Nanobody Changes Against a Rhizophagus Ubiquitin-like Domain-containing Protein

The binder covers a patch of strands and adjoining loops on its target, a ubiquitin-like domain-containing protein from Rhizophagus. Hydrophobic side chains mingle there with polar groups and exposed backbone.

Target sequence: MGFDLGSKMSEITEITEITLNCLIVPFGRLHGLLLDRVTPRVTVRRSQTVSALEVAIQRELVAPYNTVRLSFYKTPDMTPMQPQDLISKFFDEEPRDDYCHIIVHPLSE

Starting nanobody: QVQLVESGGALVQPGGSLRLSCAASGFTIDIYIIRWYRQAPGKEREWVAGMTGGKGFTSYEDSVKGRFTISRDDARNTVYLQMNSLKPEDTAVYYCNVEYEEEYWGQGTQVTVSS

This is the structural model for those sequences.
Amino acid sequence: MGFDLGSKMSEITEITEITLNCLIVPFGRLHGLLLDRVTPRVTVRRSQTVSALEVAIQRELVAPYNTVRLSFYKTPDMTPMQPQDLISKFFDEEPRDDYCHIIVHPLSE
Amino acid sequence: QVQLVESGGALVQPGGSLRLSCAASGFTIDIYIIRWYRQAPGKEREWVAGMTGGKGFTSYEDSVKGRFTISRDDARNTVYLQMNSLKPEDTAVYYCNVEYEEEYWGQGTQVTVSS
């Protein structure tokens, strides 16, 4: 009996990447952000830090919004996600896709 | 210096209402996430409600949804917690909290719901 390649590939995929539903709060330097741009879904590696979320979100934005510094909060209690924290600290498995996982908040100037 | 001061706690009967205030100084609250917590005697502090900057989003712990409302008045630099249909289980010291570079807490205000 050979080993189960399908099971190992599924485990690797879940460990490696996760997709997160984000909600960008459009105020401050993000005030003019179009409402159809405030709910991105971003795919990141769970082994990356929260800083990678900032880069991923900024790529979804057009100038000048793509240079706005951002902070991240886990729903529902708005727990802060520090830039140096691993994403896996907050999401050890792929979360269900039927709710907002992260609030994206502009940093103060 | 950053400071948060809660007020408005009182003794009320079940079914009553209170409005708590969290007055902030040393920073402008309208651009920060502000949260309310409570701690009953002998229990751990628990999250109650939160509000993003820009009045964008609010979130509530399940047991207070529909009864409590978080709001803010930017002119007074103050966050409120309107508490309606109060129950004995809501008896606690209530704290406001902000993440401004560091975590800051107020000293708390006592709410007692008793017949």

All structures and outcomes here are computed predictions, so experiments might show otherwise. Numbering is sequential along each chain, and every change is in the binder.

1. Q: In CDR2, M51 grazes target M78, while T52 rests against target V25, M78 and I103. How does M51E/T52M compare with the start? A: It scores far below, and the start remains the running best. No reliable binding arrangement emerges; the added charge or bulk may be responsible.

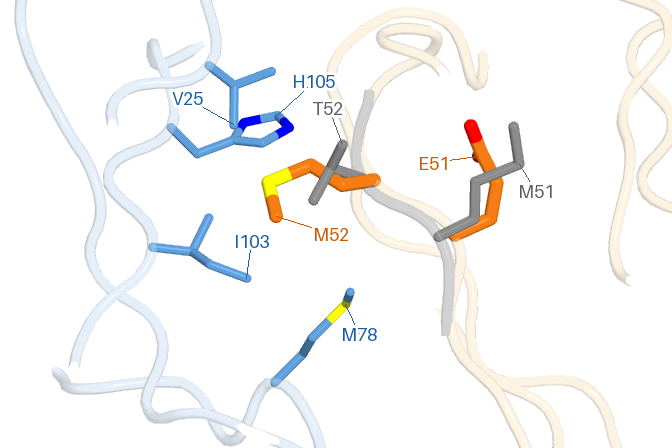
M51E/T52M overlaid near target V25, M78, I103 and H105, with old side chains gray, new ones orange and target residues blue. Throughout, dashed lines are the polar contacts of just the one model drawn; the description keeps to bonds found in a majority of the models.

2. Q: I31 in CDR1 touches target F27 and S108, and the backbone of G53 in CDR2 hydrogen-bonds to target H105. What does I31E/G53A do? A: It scores above the start and becomes the running best. E31 keeps both contacts, while A53 keeps the bond and adds packing against F27 and H105. The methyl may fill a gap and glutamate may suit a partly exposed site, but neither change is isolated.

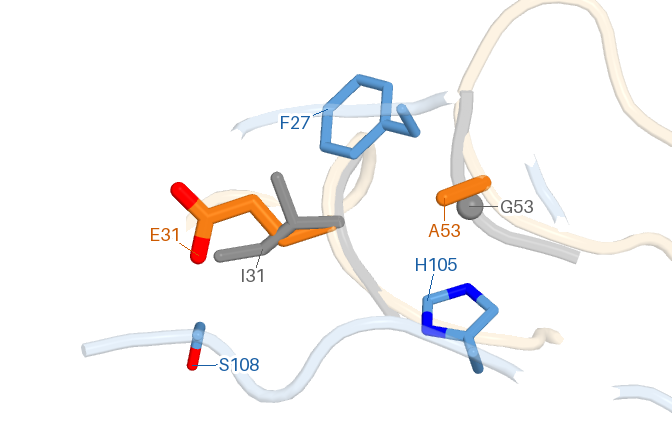
I31E/G53A with target F27, H105 and S108.

3. Q: D30 brushes target F27, and E31 contacts target F27 and S108. How does D30G/E31I fare? A: This mutant scores far below the running best. G30 has no lasting contact, I31 touches only F27, and binder A53 loses its backbone bond. Removing two acidic side chains may unsettle the loops.

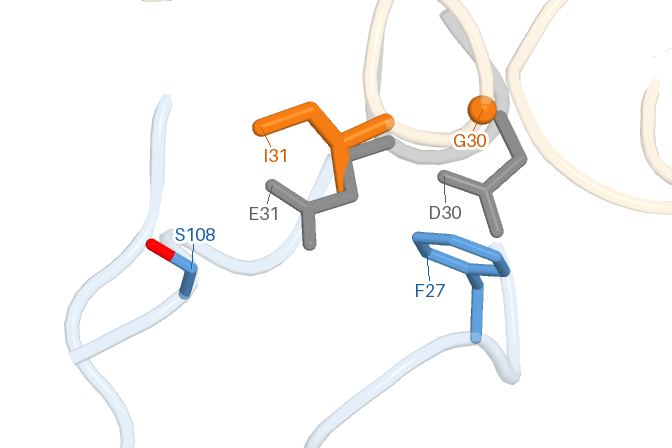
D30G/E31I beside target F27 and S108.

4. Q: F57 in CDR2 covers target L23, V25 and P26, and E99 in CDR3 meets target P80. What follows from F57V/E99I? A: It scores about level, so the running best stays. V57 reaches only L23, while I99 adds target Y73 and binder Y100 hydrogen-bonds to target S108. Gains and losses may cancel.

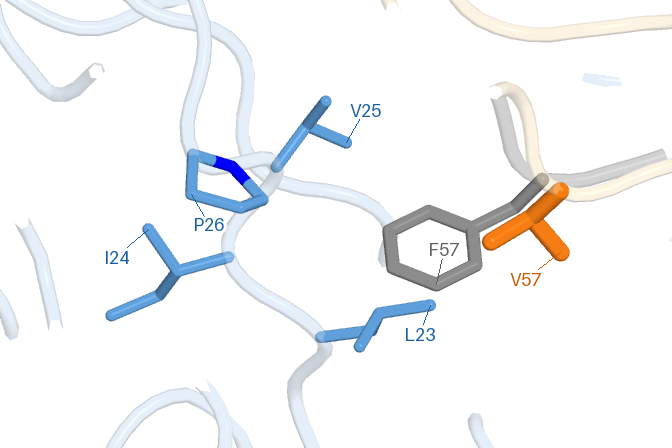
F57V with target L23, I24, V25 and P26.

5. Q: I33 in CDR1 sits against target Y73, M78 and H105, and E99 against target P80. Where does I33V/E99Y land? A: Scoring above mutant 2, it becomes the running best, with I31E/G53A retained. V33 keeps the same partners, and Y99 keeps P80 while adding packing and a hydrogen bond with target Q82. Tyrosine's ring and hydroxyl plausibly suit this mixed surface, though valine may contribute too.

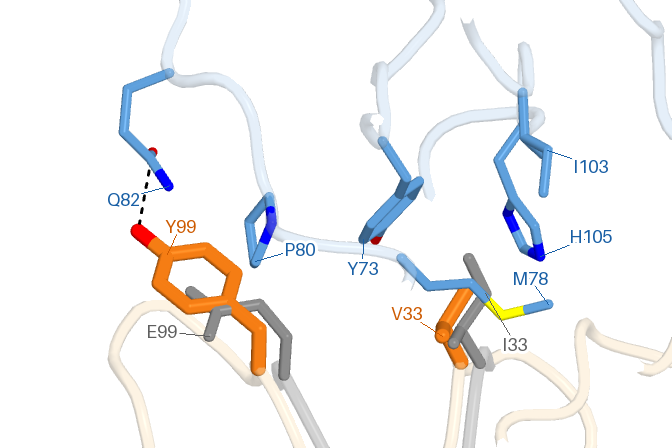
I33V/E99Y with target Y73, M78, P80, Q82 and H105.

6. Q: E31 touches target F27 and now hydrogen-bonds to target S108. R35 in CDR1 bonds to the backbone of target D77 and M78 and lies against M78. What about E31L/R35K? A: It scores far below the running best. L31 keeps the packing without the bond, K35 keeps arginine's contacts, and binder F57 shifts from target V25 and P26 toward M78 and I103. These differences hardly explain so large a drop.

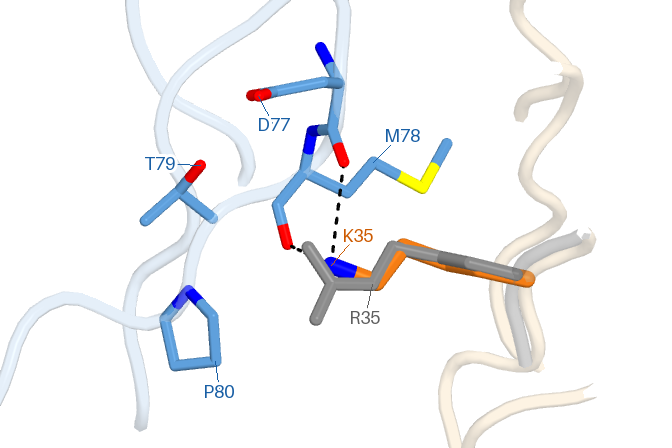
R35K with target D77, M78, T79 and P80.

7. Q: R35 bonds to the target backbone at D77 and M78, and S59 in CDR2 does so at P76. How does R35N/S59T compare? A: It scores far below the running best. Its placement is uncertain; asparagine may be too short, or threonine may crowd the target loop.

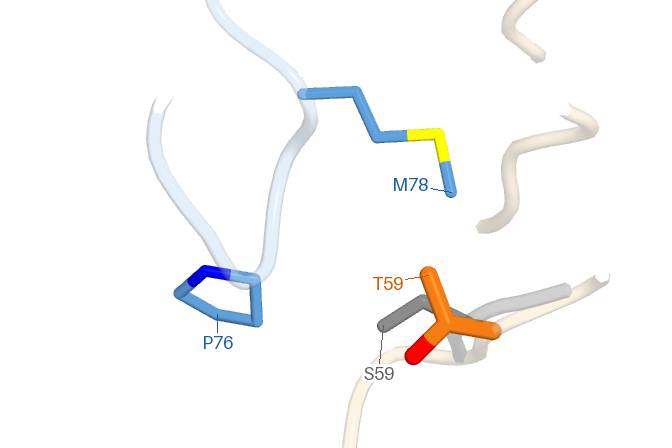
S59T overlaid near target P76 and M78.

8. Q: With E31 against target F27 and S108, and R35 bonded to target D77 and M78, what does E31G/R35T bring? A: The pair scores far below the running best. No dependable complex is predicted, perhaps because neither replacement spans the old hydrogen-bonding distance.

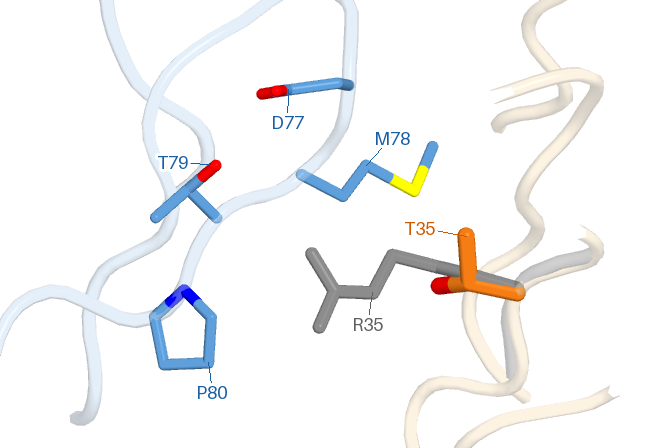
R35T overlaid near target D77, M78, T79 and P80.

9. Q: V33 contacts target Y73, M78 and H105, and A53 contacts target F27 and H105. How does V33N/A53N do? A: It scores far below the running best. The binder sits differently, with N33 skimming target P26, F27 and L35 and N53 lacking a stable partner. Polar amides probably suit this largely hydrophobic patch poorly.

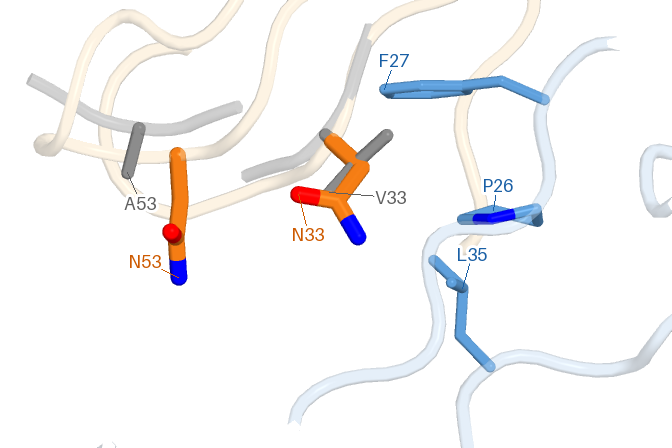
V33N/A53N overlaid near target P26, F27 and L35.

10. Q: Y32 in CDR1 leans on target S108, and R35 bonds to target D77 and M78. What happens with Y32G/R35Y? A: The result scores far below the running best. It cannot be placed confidently. Glycine may loosen CDR1, and tyrosine may fail to reproduce arginine's bonds.

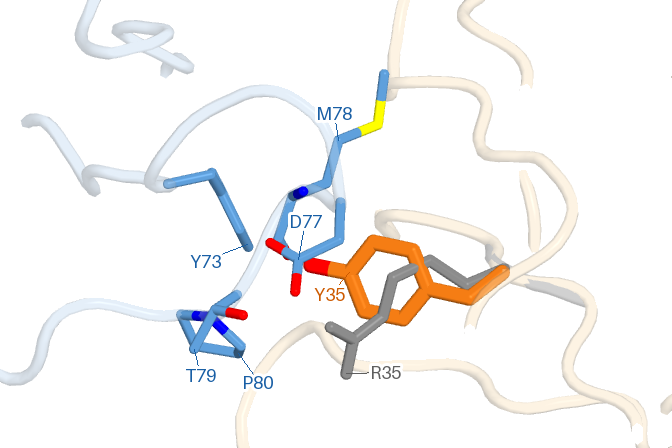
R35Y overlaid near target Y73, D77, M78 and P80.

11. Q: E31 meets target F27 and S108, while G54 in CDR2 just reaches F27. Where does E31I/G54F stand? A: It scores below the running best. The binder repositions, leaving I31 without steady contact and F54 against target T75, M78, C100 and I103. The new ring may favor a competing arrangement.

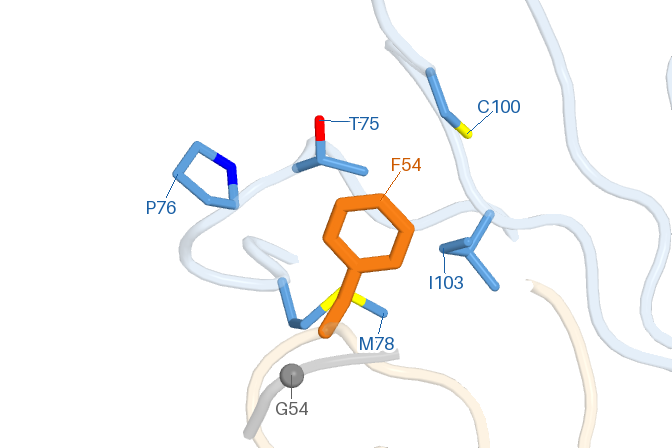
G54F overlaid near target T75, M78, C100 and I103.

12. Q: F57 spans target L23, V25 and P26, and its neighbor T58 grazes target M78. What does F57L/T58K yield? A: This mutant scores below the running best. L57 touches target L23 and I103, K58 remains marginal, and binder W47 gains a bond to target D77's backbone. Losing the ring's coverage may outweigh that gain.

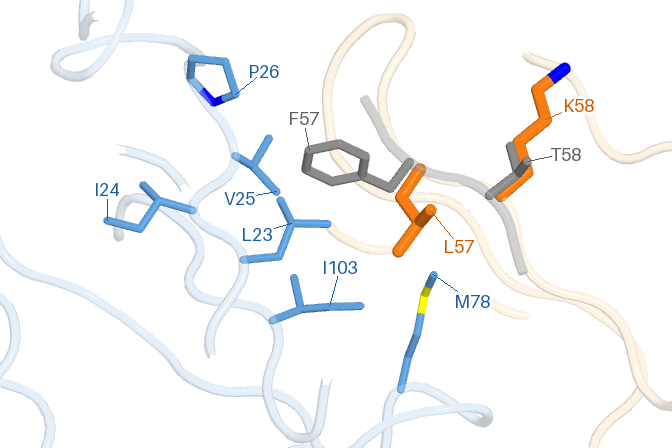
F57L/T58K with target L23, V25, P26, M78 and I103.

13. Q: G50 and T58 in CDR2 both lightly touch target M78. How does G50L/T58S fare? A: It scores far below the running best. No convincing fit appears, possibly because leucine needs more room than position 50 offers.

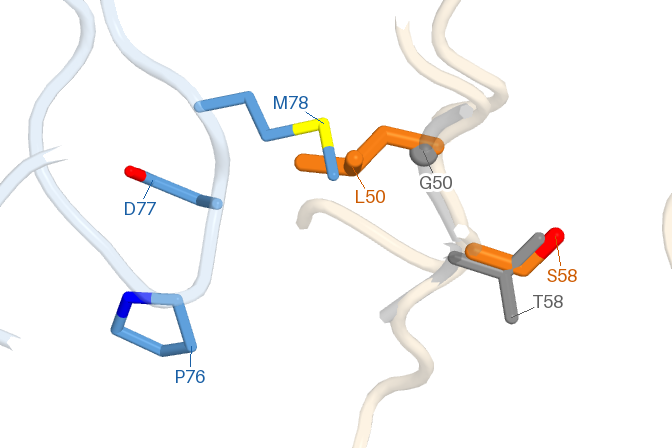
G50L/T58S overlaid near target P76, D77 and M78.

14. Q: V33 rests on target Y73, M78 and H105, and G50 brushes M78. What comes of V33I/G50S? A: It scores roughly even with the running best and is not carried forward. I33 keeps the same partners. S50 contacts M78 and bonds to target D77's backbone, but binder R35 loses those same interactions, suggesting a trade.

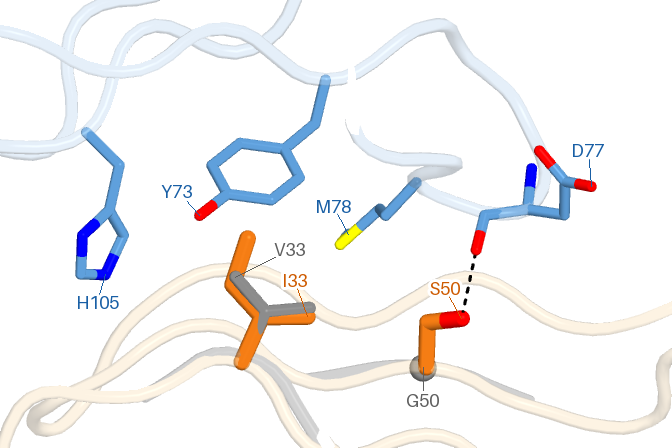
V33I/G50S with target Y73, D77, M78 and H105.

15. Q: E31 contacts target F27 and S108, and F57 contacts target L23, V25 and P26. How does E31I/F57Y compare? A: It scores far below the running best. Its contacts are uncertain. Isoleucine cannot make glutamate's hydrogen bond, and a hydroxyl may be unwelcome on the hydrophobic patch.

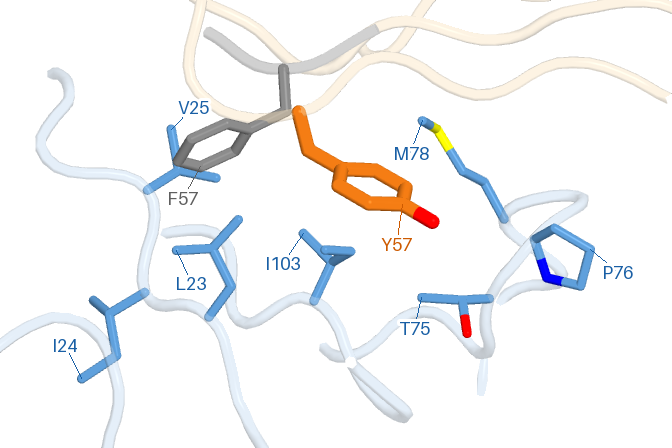
F57Y with target L23, V25, M78 and I103.

16. Q: F57 covers target L23, V25 and P26, while Y99 engages target P80 and Q82. What does F57L/Y99N do? A: The combination scores far below the running best. L57 only skims target L23 and M78, and N99 keeps P80 but loses Q82. Removing both rings probably thins the packing on two sides.

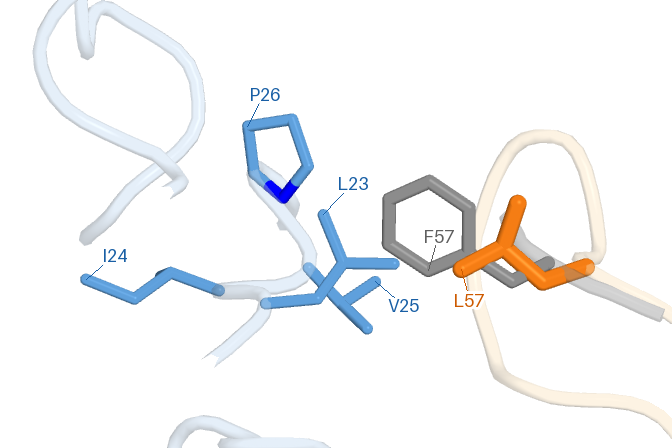
F57L with target L23, I24, V25 and P26.

17. Q: Y32 lies against target S108, and G54 grazes target F27. Where does Y32F/G54R land? A: It scores below the running best. The binder settles differently, and neither new residue holds a target contact. The lost hydroxyl or the bulky new charge could be responsible.

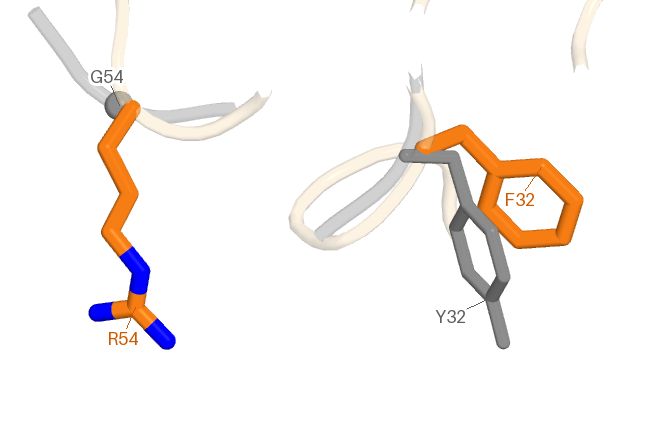
Y32F/G54R overlaid, with no target residue drawn.

18. Q: G50 and T58 each make glancing contact with target M78. What follows from G50R/T58S? A: It scores far below the running best. No trustworthy placement emerges. Crowding at position 50 would fit mutants 13 and 14, although T58S accompanies both bulky replacements and may share the blame.

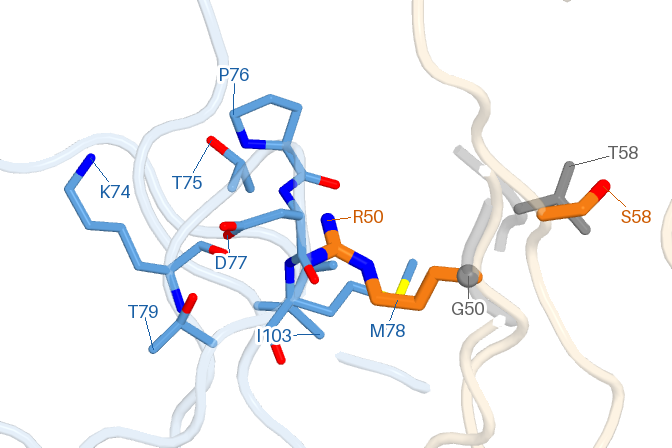
G50R/T58S overlaid near target P76, D77, M78 and I103.

The overall best is mutant 5, which carries I31E/I33V/G53A/E99Y and scores far above the start. Its interface is predicted with moderate confidence.

Final sequence: QVQLVESGGALVQPGGSLRLSCAASGFTIDEYVIRWYRQAPGKEREWVAGMTAGKGFTSYEDSVKGRFTISRDDARNTVYLQMNSLKPEDTAVYYCNVYYEEEYWGQGTQVTVSS

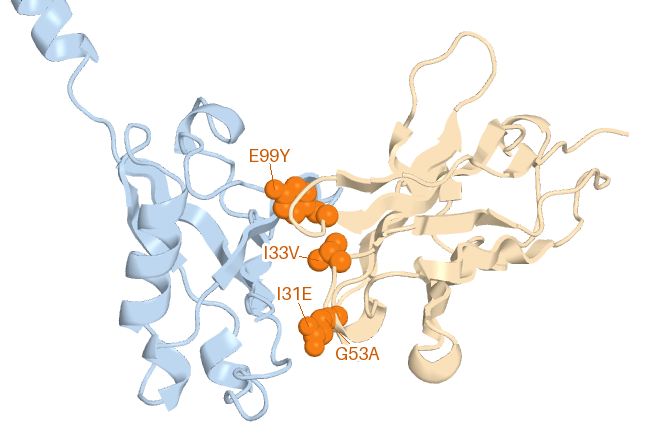
The final complex, with the target pale blue, the binder pale orange and side chains that differ from the start as orange spheres.

Because the changes come in pairs, individual preferences are inferences. At the center, the predictions favor valine or isoleucine at binder position 33 against target Y73, M78 and H105, with compact binder residues T52 and A53 nearby. Binder R35 and S59 supply hydrogen bonds to the target backbone from P76 to M78, and framework W47 lies alongside.

Around this center, the predictions favor binder F57 over target L23, V25 and P26, binder Y99 at target P80 and Q82, and binder E31 and Y32 by target S108. They disfavor mutants that replace binder E31 or R35, put bulk at 50 or 54, or make 33 and 53 polar together.